# Modelled substitutions in an antibody Fv against a DUF1330 domain-containing protein

The residue that stood out in this site was an arginine, set in a target loop just ahead of two glycines and a valine. The target was a DUF1330 domain-containing protein from Burkholderiaceae, and the binder was an antibody Fv. Structures and outcomes alike were computed, not measured: each effect reflects how a structure prediction model rated the interface.

Target sequence: MSAYVVAEVEVKDRAAYESYLPIAAEALKIYGGKFIARGGVAEALEGEPAKPRVVIIEFASAEQARRWHSSPEYAPGLKMRQAAADARLLLVDGL

Starting binder, heavy then light chain: VH: QVQLVQSGAEVKKPGSSVKVSCKTSGGDIEFIAVNWVRQAPGQGPEWMGRVKFIGGNTNYAQKFQGRITITADKSTSTAYMELSSLTSEDTAIYYCARGGIDFPYDQFAYWGQGTLVTVSS VL: QSVLTQPPSASGTPGQRVTISCSGSSSISGRFDPNWYQHLPGTAPKLLMSSDGHRASGVPARFSGSKSGTSASLAISGLRSEDEADYYCASIDFSTRGLVFGGGTKLTVL

Backbone model:
């Protein structure tokens, strides 16, 4: 059963955030994460707007998504992202 | 390194069509969208539309709806913009453009060299 | 109609600081963070400032951006004759999910 990480990101330091992106992409590749959405226009149809940058990543399972998020490969990227941006990450079961 | 290379200048008659190509390199083609922007003499830039290589999805500016077709060929990394029913008001330099891989819609850091299209009788 | 409003012209003398404003329509309020472009005739527009106030690669530090509410400004300090150009802001237009450019500001260096 596929699972999805949905991230809403407000970039505070663009240069630092851009330095994070290759590290994030490499860690995602190792854990089989696939981008479904990657910073496209995000419009609020109802309720409060999401943060400006929305990313959706598909994993083969929720367990694989958790392994990525807590992985040694992602750990330096996680620290960089948290320093460069305010973000909310949700893990959502697929069908 | 991102590059965009466009086809050469064209001279067209009123009522005809023009098709401009834009070959892109650099980055993951599945996350690339090509935007088309034109600039007529004495005018500001005007966004015409865009296409994503994944799925071929398009968005068009209202002004061009019905006259514009934008397509993408993933196998050649080339986008095309076709504008029909040309008038002299369509004389402009036509640019293709894209942002970085992670910000494809909110900034145009990379531009093609431009294609001059002249519409005259 | 353009959803981005700019003054049609601005001027300054070498060494001065000049600001160019851009205001958005209500539909982009709270997310108004436009890009800024410099345009010289016969060339593609050159990105100066991305959203978030980030200067594009190779752009001198004397160019800076700021925003407040539905308004944004490009500032050019230490004005030079080569800064004489047209300047455009650009932002997302949710109706097309593409970009819209402001009408532009012609900067003259006296």
């Amino acid at each position: 059963m596929s699972a999805y990480v949905v991230a809403e990101v407000e970039v505070k330091d663009r240069a630092a955030y851009e330095s994070y992106l290759p590290i994030a992409a490499e860690a995602l590749k190792i854990y089989g994460g696939k981008f479904i959405a990657r910073g496209g226009v995000a419009e609020a149809l109802e309720g409060e707007p999401a943060k400006p940058r929305v990313v959706i990543i598909e994993f083969a399972s929720a367990e694989q998504a958790r392994r990525w998020h807590s992985s040694p490969e992602y750990a330096p990227g996680l620290k960089m992202r948290q320093a460069a941006a305010d973000a909310r990450l949700l893990l959502v079961d697929g069908l | 390194q991102v590059q965009l290379v466009q086809s050469g200048a064209e001279v067209k008659k009123p009522g005809s069509s023009v098709k401009v190509s834009c070959k892109t390199s650099g980055g993951d083609i599945e996350f690339i969208a090509v935007n088309w922007v034109r600039q007529a003499p004495g005018q500001g830039p005007e966004w015409m539309g865009r296409v994503k290589f994944i799925g071929g999805n398009t968005n068009y500016a209202q002004k061009f709806q019905g006259r514009i077709t934008i397509t993408a060929d993933k196998s050649t990394s080339t986008a095309y913009m076709e504008l029909s029913s040309l008038t002299s008001e369509d004389t402009a330099i036509y640019y293709c453009a894209r942002g970085g891989i992670d910000f494809p819609y909110d900034q145009f850091a990379y531009w093609g060299q431009g294609t001059l299209v002249t519409v005259s009788s | 109609q353009s959803v981005l409003t700019q003054p049609p012209s601005a001027s300054g003398t070498p060494g001065q600081r000049v600001t160019i404003s851009c205001s958005g329509s209500s539909s982009i309020s709270g997310r108004f963070d436009p890009n800024w472009y410099q345009h010289l005739p016969g060339t593609a527009p050159k990105l100066l400032m991305s959203s978030d106030g980030h200067r594009a690669s190779g752009v001198p530090a004397r160019f800076s951006g700021s925003k407040s509410g539905t308004s944004a400004s490009l500032a050019i300090s230490g004005l030079r004759s080569e800064d004489e150009a047209d300047y455009y802001c650009a932002s997302i237009d949710f109706s097309t999910r593409g970009l819209v450019f402001g009408g532009g500001t012609k900067l003259t260096v006296l």

Numbering is sequential along each chain. The arginine is target R38, followed by G39, G40 and V41. In the starting model, heavy-chain D102 formed salt bridges with target R38 and R53, while heavy-chain F103 lay against target R14 and Y17. Light-chain I92, F94 and R97 gathered around target V41, and R97 also paired with target E43. This starting binder was the first working design.

## 1. Heavy-chain position 102 with light-chain positions 31, 54 and 97

The substitutions were heavy-chain D to S at position 102 (CDR-H3) and light-chain R to N at position 31, H to F at position 54 and R to K at position 97. D102 held target R38 and R53 by salt bridges and touched L21. Light-chain R31 hydrogen-bonded to the backbone of target A50, H54 packed against R14, and R97 engaged V41 and E43.

Against the target, this variant was predicted to perform far worse than the working design, which was kept. The model gave no dependable placement, so new contacts cannot be described. Losing the negative charge opposite two arginines probably contributed, but four substitutions arrived together.

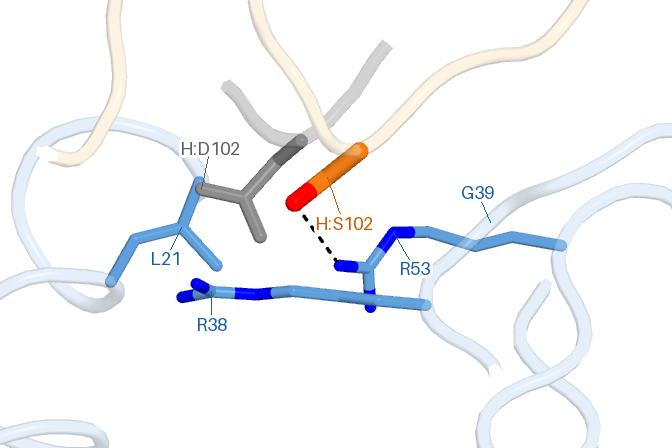
Heavy-chain D to S at position 102, with the old side chain in gray, the new one in orange and target residues L21, R38, G39 and R53 in blue. Throughout, dashed lines are the polar contacts of just the one model drawn; the text counts only contacts that most of the models share.

## 2. Light-chain positions 92 and 94

Two CDR-L3 substitutions followed: light-chain I to S at position 92 and F to Y at position 94. I92 packed against target V41, and F94 covered V41 and E43.

In comparison to the working design, the binder carrying both showed essentially no predicted change in affinity, and neither was carried forward. S92 made no lasting contact, Y94 stayed on V41, and the pose shifted, bringing heavy-chain Y105 and Q107 against target R14. The aromatic ring kept at position 94 may have helped preserve the interface.

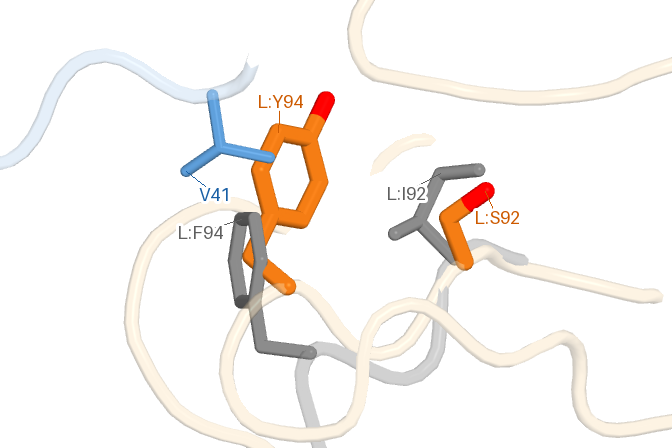
Light-chain F to Y at position 94 and I to S at position 92 near target V41, with the old binder laid onto the new pose.

## 3. Heavy-chain positions 31 and 105 with light-chain positions 50 and 94

This step combined heavy-chain F to L at position 31 (CDR-H1) and Y to L at position 105 (CDR-H3) with light-chain S to N at position 50 (framework) and F to W at position 94. F31 packed against target F35 and R38, Y105 against G40 and V41, and F94 against V41 and E43; S50 only grazed R14.

The computed effect on target engagement was comparable to the working design, which stayed as it was. L31 kept only a glancing touch on R38, L105 held V41, and N50 packed against R14. W94 spanned V41, A42 and E43, consistent with a large aromatic side chain suiting that patch.

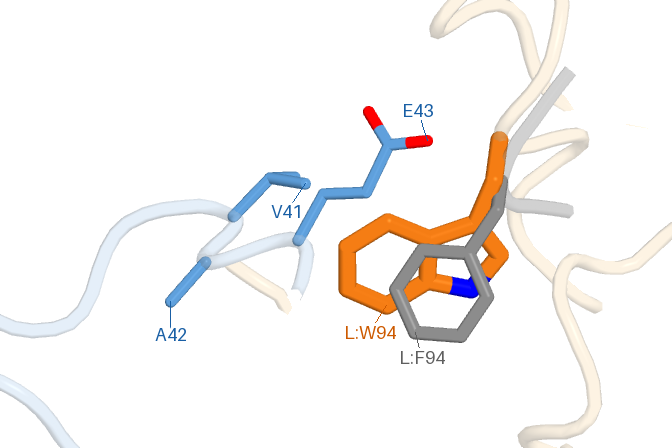
Light-chain F to W at position 94 beside target V41, A42 and E43.

## 4. Heavy-chain position 102 with light-chain position 97

The pair was heavy-chain D to V at position 102 and light-chain R to P at position 97. D102 supplied the salt bridges to target R38 and R53; R97 supplied the one to E43 and a hydrogen bond to the backbone of V41.

What the pair produced, where the target was concerned, was much weaker predicted binding, and the working design was unchanged. No reliable pose emerged. Both substitutions removed a charge that had faced its opposite, a likely cost, although their shares cannot be separated.

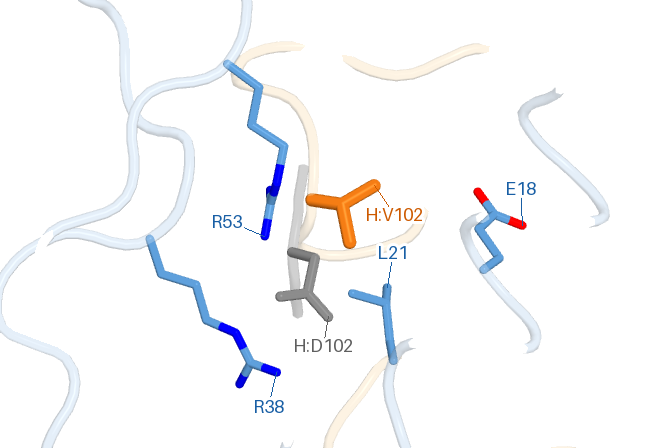
Heavy-chain D to V at position 102 near target E18, L21, R38 and R53.

## 5. Heavy-chain positions 31, 102 and 103 with light-chain position 92

The substitutions were heavy-chain F to T at position 31, D to S at position 102 and F to W at position 103, with light-chain I to Y at position 92. F31 touched target F35 and R38, D102 bridged R38 and R53, F103 packed against R14, Y17 and R53, and I92 met V41.

Within the binder, these four changes were predicted to decrease affinity for the target sharply, and none was kept. The interface could not be placed with confidence. The lost charge at 102 is again a plausible contributor, but the contribution of W103 remains unknown.

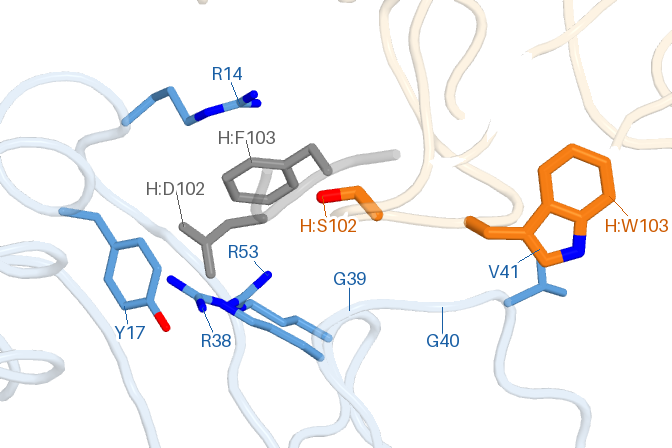
Heavy-chain F to W at position 103 and D to S at position 102, laid onto the earlier design's pose, with target R14, Y17, R38, G39, G40, V41 and R53.

## 6. Heavy-chain position 102 with light-chain positions 92 and 94

Here heavy-chain D to T at position 102 joined light-chain I to D at position 92 and F to P at position 94. The old residues were the acid facing target R38 and R53 and the two hydrophobic side chains on V41.

Introducing all three gave a plain predicted decline in binding, so the working design stood. T102 still packed against R38, and its backbone still hydrogen-bonded to R53, but the salt bridges were gone. D92 and P94 made no lasting contact, although light-chain R31 gained a salt bridge with target E10 as the pose moved. T is polar but uncharged, which probably explains part of the loss.

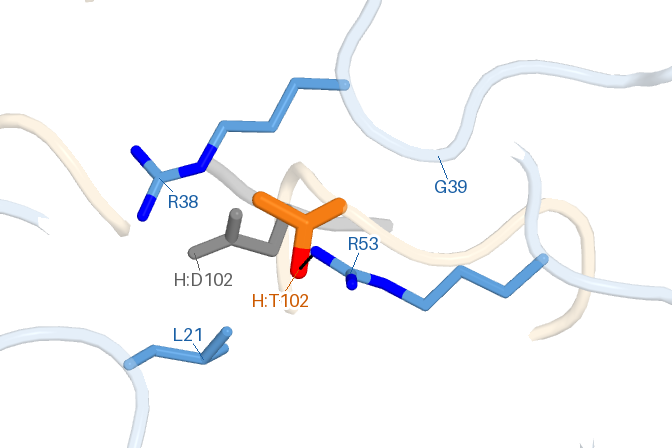
Heavy-chain D to T at position 102 near target L21, R38, G39 and R53.

## 7. Heavy-chain position 107 with light-chain position 98

The substitutions were heavy-chain Q to Y at position 107 (CDR-H3) and light-chain G to S at position 98 (CDR-L3). Q107 hydrogen-bonded to target R14; G98 made no lasting contact.

Against the target, the variant was predicted to perform on par with the working design, and neither change was carried forward. Y107 merely brushed R14, and S98 stayed clear of the target. Heavy-chain F31 moved from F35 toward L21 and P22, which may have offset the weakened contact at R14.

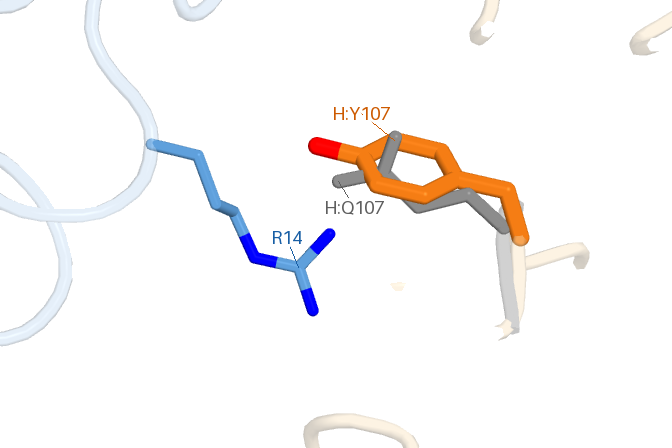
Heavy-chain Q to Y at position 107 beside target R14, with the old binder laid onto the new pose.

## 8. Heavy-chain positions 55 and 105

This step paired heavy-chain G to Y at position 55 (CDR-H2) with Y to I at position 105. G55 had no lasting contact, while Y105 packed against target G40 and V41.

In comparison to the working design, the binder carrying both showed a predicted gain in affinity, and it became the new working design. I105 covered the same G40 and V41, and Y55 did not yet reach the target. The contacts therefore do not explain the gain.

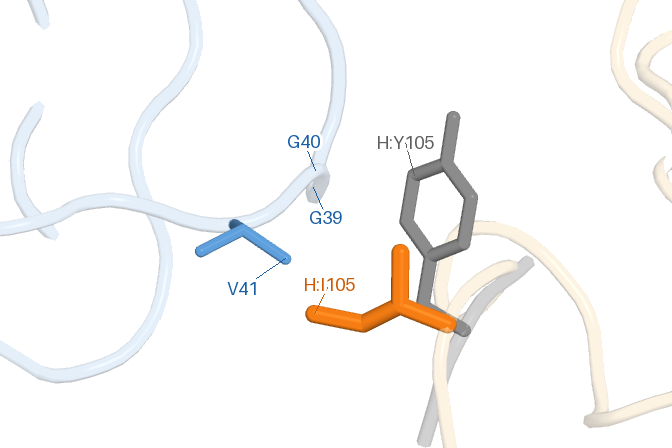
Heavy-chain Y to I at position 105 beside target G39, G40 and V41.

## 9. Heavy-chain positions 31, 102, 103 and 104

Four heavy-chain substitutions came together: F to L at position 31, D to A at position 102, F to E at position 103 and P to Y at position 104. In the updated design, F31 touched target F35 and R38, D102 bridged R38 and R53, F103 packed against R14 and R53, and P104 lay on G39.

Computed target engagement was greatly reduced relative to the working design, which was retained. No trustworthy pose was returned. The uncharged A102 could not replace the salt bridges, a probable part of the loss.

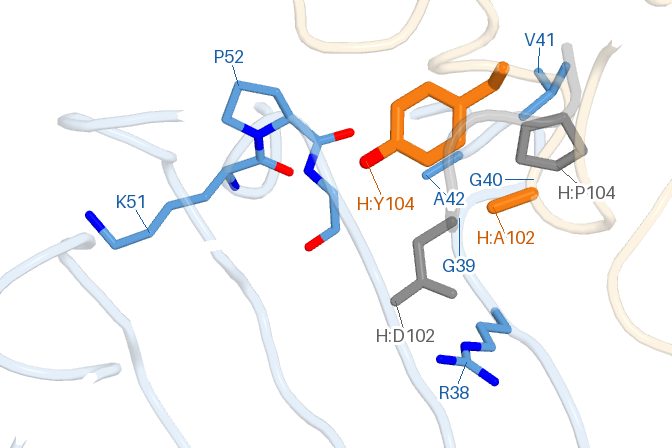
Heavy-chain P to Y at position 104 and D to A at position 102, laid onto the earlier design's pose, with target R38, G39, G40, V41, A42, K51, P52 and R53.

## 10. Heavy-chain positions 52 and 107 with light-chain position 54

The substitutions were heavy-chain K to A at position 52 (CDR-H2) and Q to A at position 107, with light-chain H to N at position 54 (CDR-L2). K52 had no lasting contact, Q107 hydrogen-bonded to target R14, and H54 now hydrogen-bonded to the backbone of V11 and packed against K12.

What the three produced, where the target was concerned, was tighter predicted binding, and all were carried forward. None of the new residues held a lasting contact. Elsewhere, F31 settled on target L21 and P22, and P104 added G40. That rearrangement may matter more than the contacts given up.

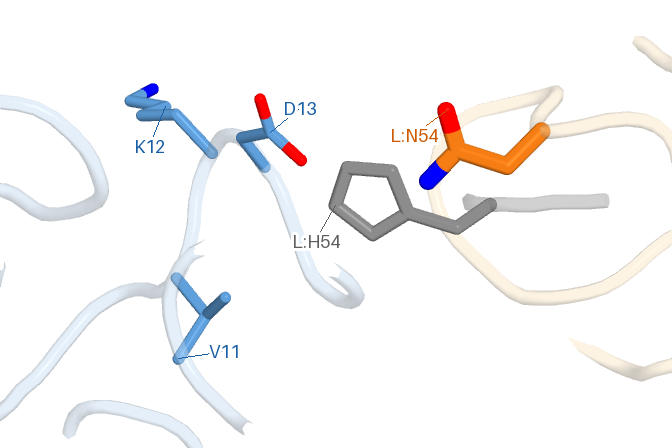
Light-chain H to N at position 54 near target V11, K12 and D13.

## 11. Heavy-chain position 101 with light-chain position 98

Heavy-chain I to P at position 101 (CDR-H3) was combined with light-chain G to S at position 98. I101 packed against target R38; G98 touched nothing consistently.

Within the binder, the pair was predicted to decrease affinity for the target severely, and the working design was kept. The model found no dependable pose. S98 had been neutral beside Y107 in step 7, so P101 is the likelier cause, though the contacts do not show how.

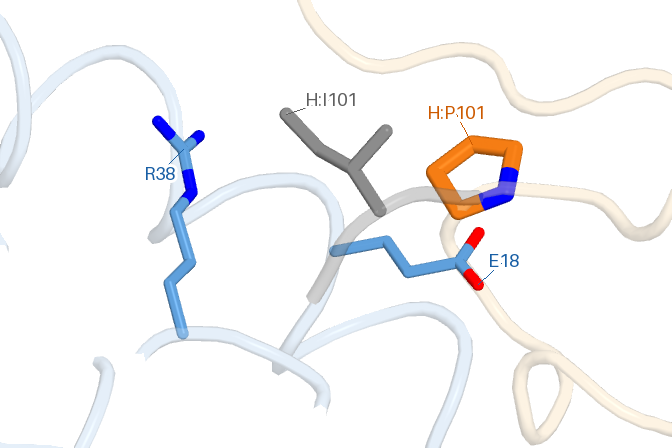
Heavy-chain I to P at position 101, laid onto the earlier design's pose, with target E18 and R38.

## 12. Heavy-chain positions 100 and 109 with light-chain positions 56 and 98

The substitutions were heavy-chain G to S at position 100 and A to D at position 109, both in CDR-H3, with light-chain A to L at position 56 (CDR-L2) and G to S at position 98. None of the old residues made a lasting contact with the target.

Introducing the four gave a predicted improvement in binding, and all entered the working design. S100 just reached target R14, the other three stayed clear, and F103 let go of R53. The contacts leave the gain unexplained.

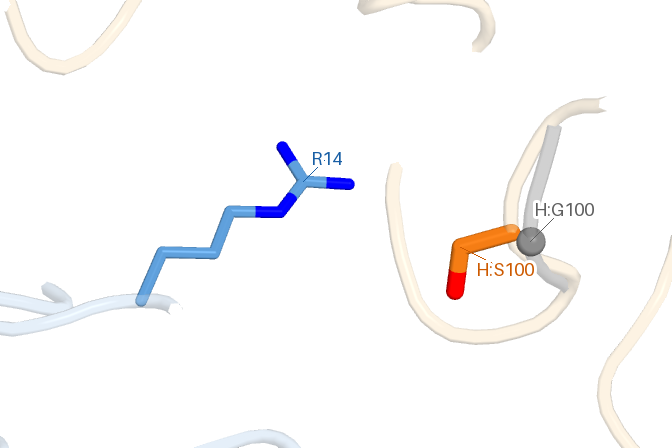
Heavy-chain G to S at position 100 beside target R14.

## 13. Heavy-chain position 104 with light-chain positions 31 and 97

The trio was heavy-chain P to F at position 104 and light-chain R to W at position 31 and R to N at position 97. P104 packed against target G40 and V41. Light-chain R31 now formed a salt bridge with E10 and touched P52, while R97 held E43 and V41.

Against the target, this variant was predicted to perform far worse than the working design, which did not change. No pose could be trusted. Two positive charges facing target acids were lost, a reasonable but unisolated explanation.

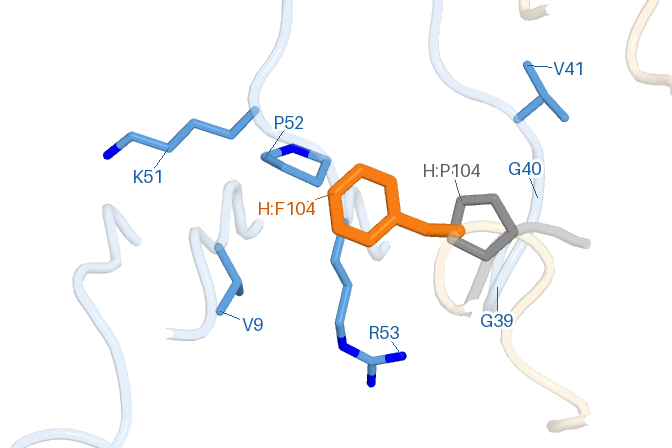
Heavy-chain P to F at position 104, laid onto the earlier design's pose, with target V9, G39, G40, V41, K51, P52 and R53.

## 14. Heavy-chain positions 102 and 104 with light-chain position 94

Here heavy-chain D to W at position 102 and P to Q at position 104 were joined by light-chain F to K at position 94. D102 bridged target R38 and R53, P104 covered G40 and V41, and F94 packed against V41 and E43.

In comparison to the working design, the binder carrying all three showed a large predicted loss of affinity and was set aside. Its placement was too uncertain to read contacts from. W is large but uncharged, so it could not restore the salt bridges, which probably hurt.

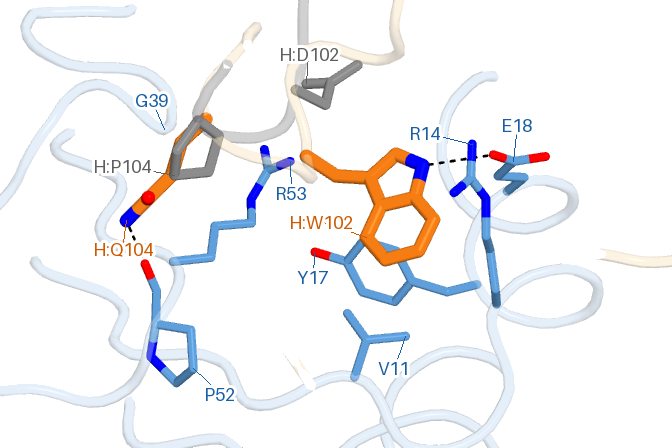
Heavy-chain D to W at position 102 and P to Q at position 104 near target V11, R14, Y17, E18, G39, P52 and R53.

## 15. Heavy-chain positions 55, 100, 102 and 103

The heavy-chain substitutions were Y to Q at position 55, S to W at position 100, D to W at position 102 and F to I at position 103. Y55 by now hydrogen-bonded to target R38, S100 skimmed R14, D102 bridged R38 and R53, and F103 packed against V11, R14 and Y17.

Computed target engagement was again greatly reduced relative to the working design, and nothing was carried forward. No firm pose resulted. Loss of the acid at 102 likely contributed; the other three effects cannot be disentangled.

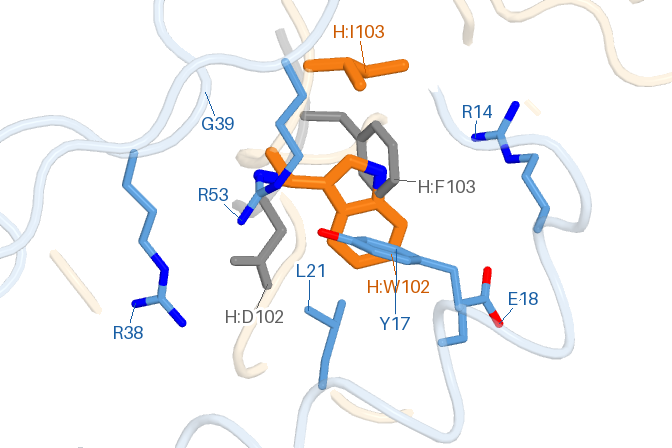
Heavy-chain D to W at position 102 and F to I at position 103 near target R14, Y17, E18, L21, R38, G39 and R53.

## 16. Heavy-chain positions 101, 102 and 106

This CDR-H3 step joined heavy-chain I to E at position 101, D to W at position 102 and D to W at position 106. I101 packed against target R38, D102 bridged R38 and R53, and D106 formed a salt bridge with R14.

What the three produced, where the target was concerned, was much weaker predicted binding, and the working design remained in place. This time contacts could be read. E101 formed a salt bridge with R38, W102 spread over L21, P22, A25 and R38, and W106 packed against V41. The new acid met R38, but the salt bridges to R53 and R14 were gone, which may explain the decline.

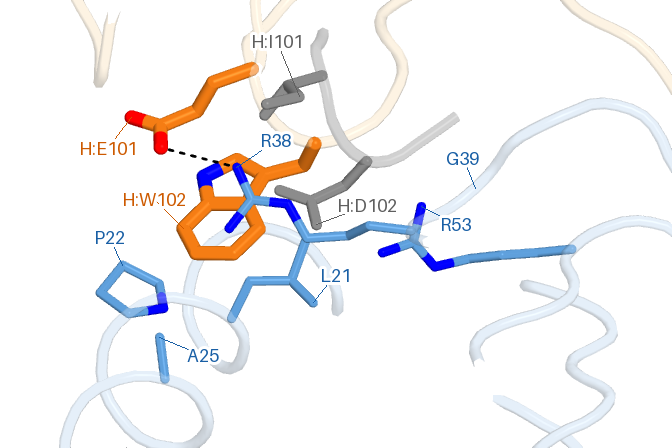
Heavy-chain D to W at position 102 and I to E at position 101 near target L21, P22, A25, R38, G39 and R53.

## The resulting design and what the target wants

The best design overall was the one formed at step 12, predicted to bind far better than the starting binder. It carried heavy-chain K52A, Y55, S100, I105, A107 and D109, and light-chain N54, L56 and S98.

Final binder, heavy then light chain: VH: QVQLVQSGAEVKKPGSSVKVSCKTSGGDIEFIAVNWVRQAPGQGPEWMGRVAFIYGNTNYAQKFQGRITITADKSTSTAYMELSSLTSEDTAIYYCARGSIDFPIDAFDYWGQGTLVTVSS VL: QSVLTQPPSASGTPGQRVTISCSGSSSISGRFDPNWYQHLPGTAPKLLMSSDGNRLSGVPARFSGSKSGTSASLAISGLRSEDEADYYCASIDFSTRSLVFGGGTKLTVL

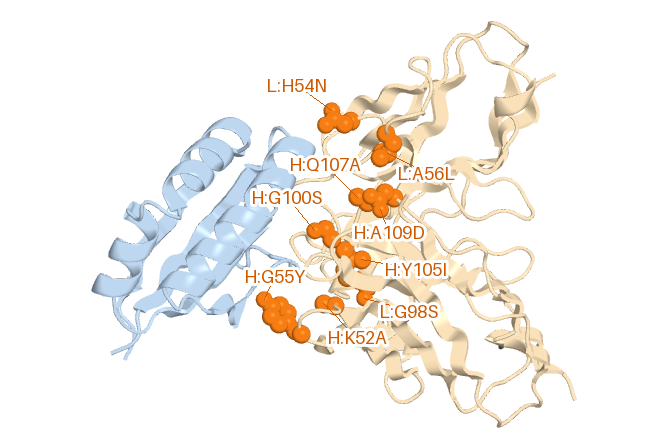
The whole final complex, with the target in pale blue, the binder in pale orange and the side chains that differ from the start as orange spheres.

The predictions favor an acid at heavy-chain position 102, facing target R38 and R53. S, V, T, A and W all accompanied losses there, always beside other substitutions. D106, opposite target R14, also appears worth keeping, though it was changed only once, in company.

Near target V41, light-chain position 94 favored an aromatic side chain: Y and W held level, while P and K appeared in losing combinations. Heavy-chain position 105 accepted L or I. Light-chain R97 is best left alone, since K, P and N all came with large losses; K keeps the positive charge, so charge alone may not suffice, but none was tested singly.

Heavy-chain I101 favored staying hydrophobic, with P the more suspect of its two replacements. F103 and P104 are also safer kept, though every replacement came in a mixed set. Positions with little or no target contact left more room for change, and several of the gains came with substitutions there. What to avoid, above all, is giving up the charges that face target arginines and acids.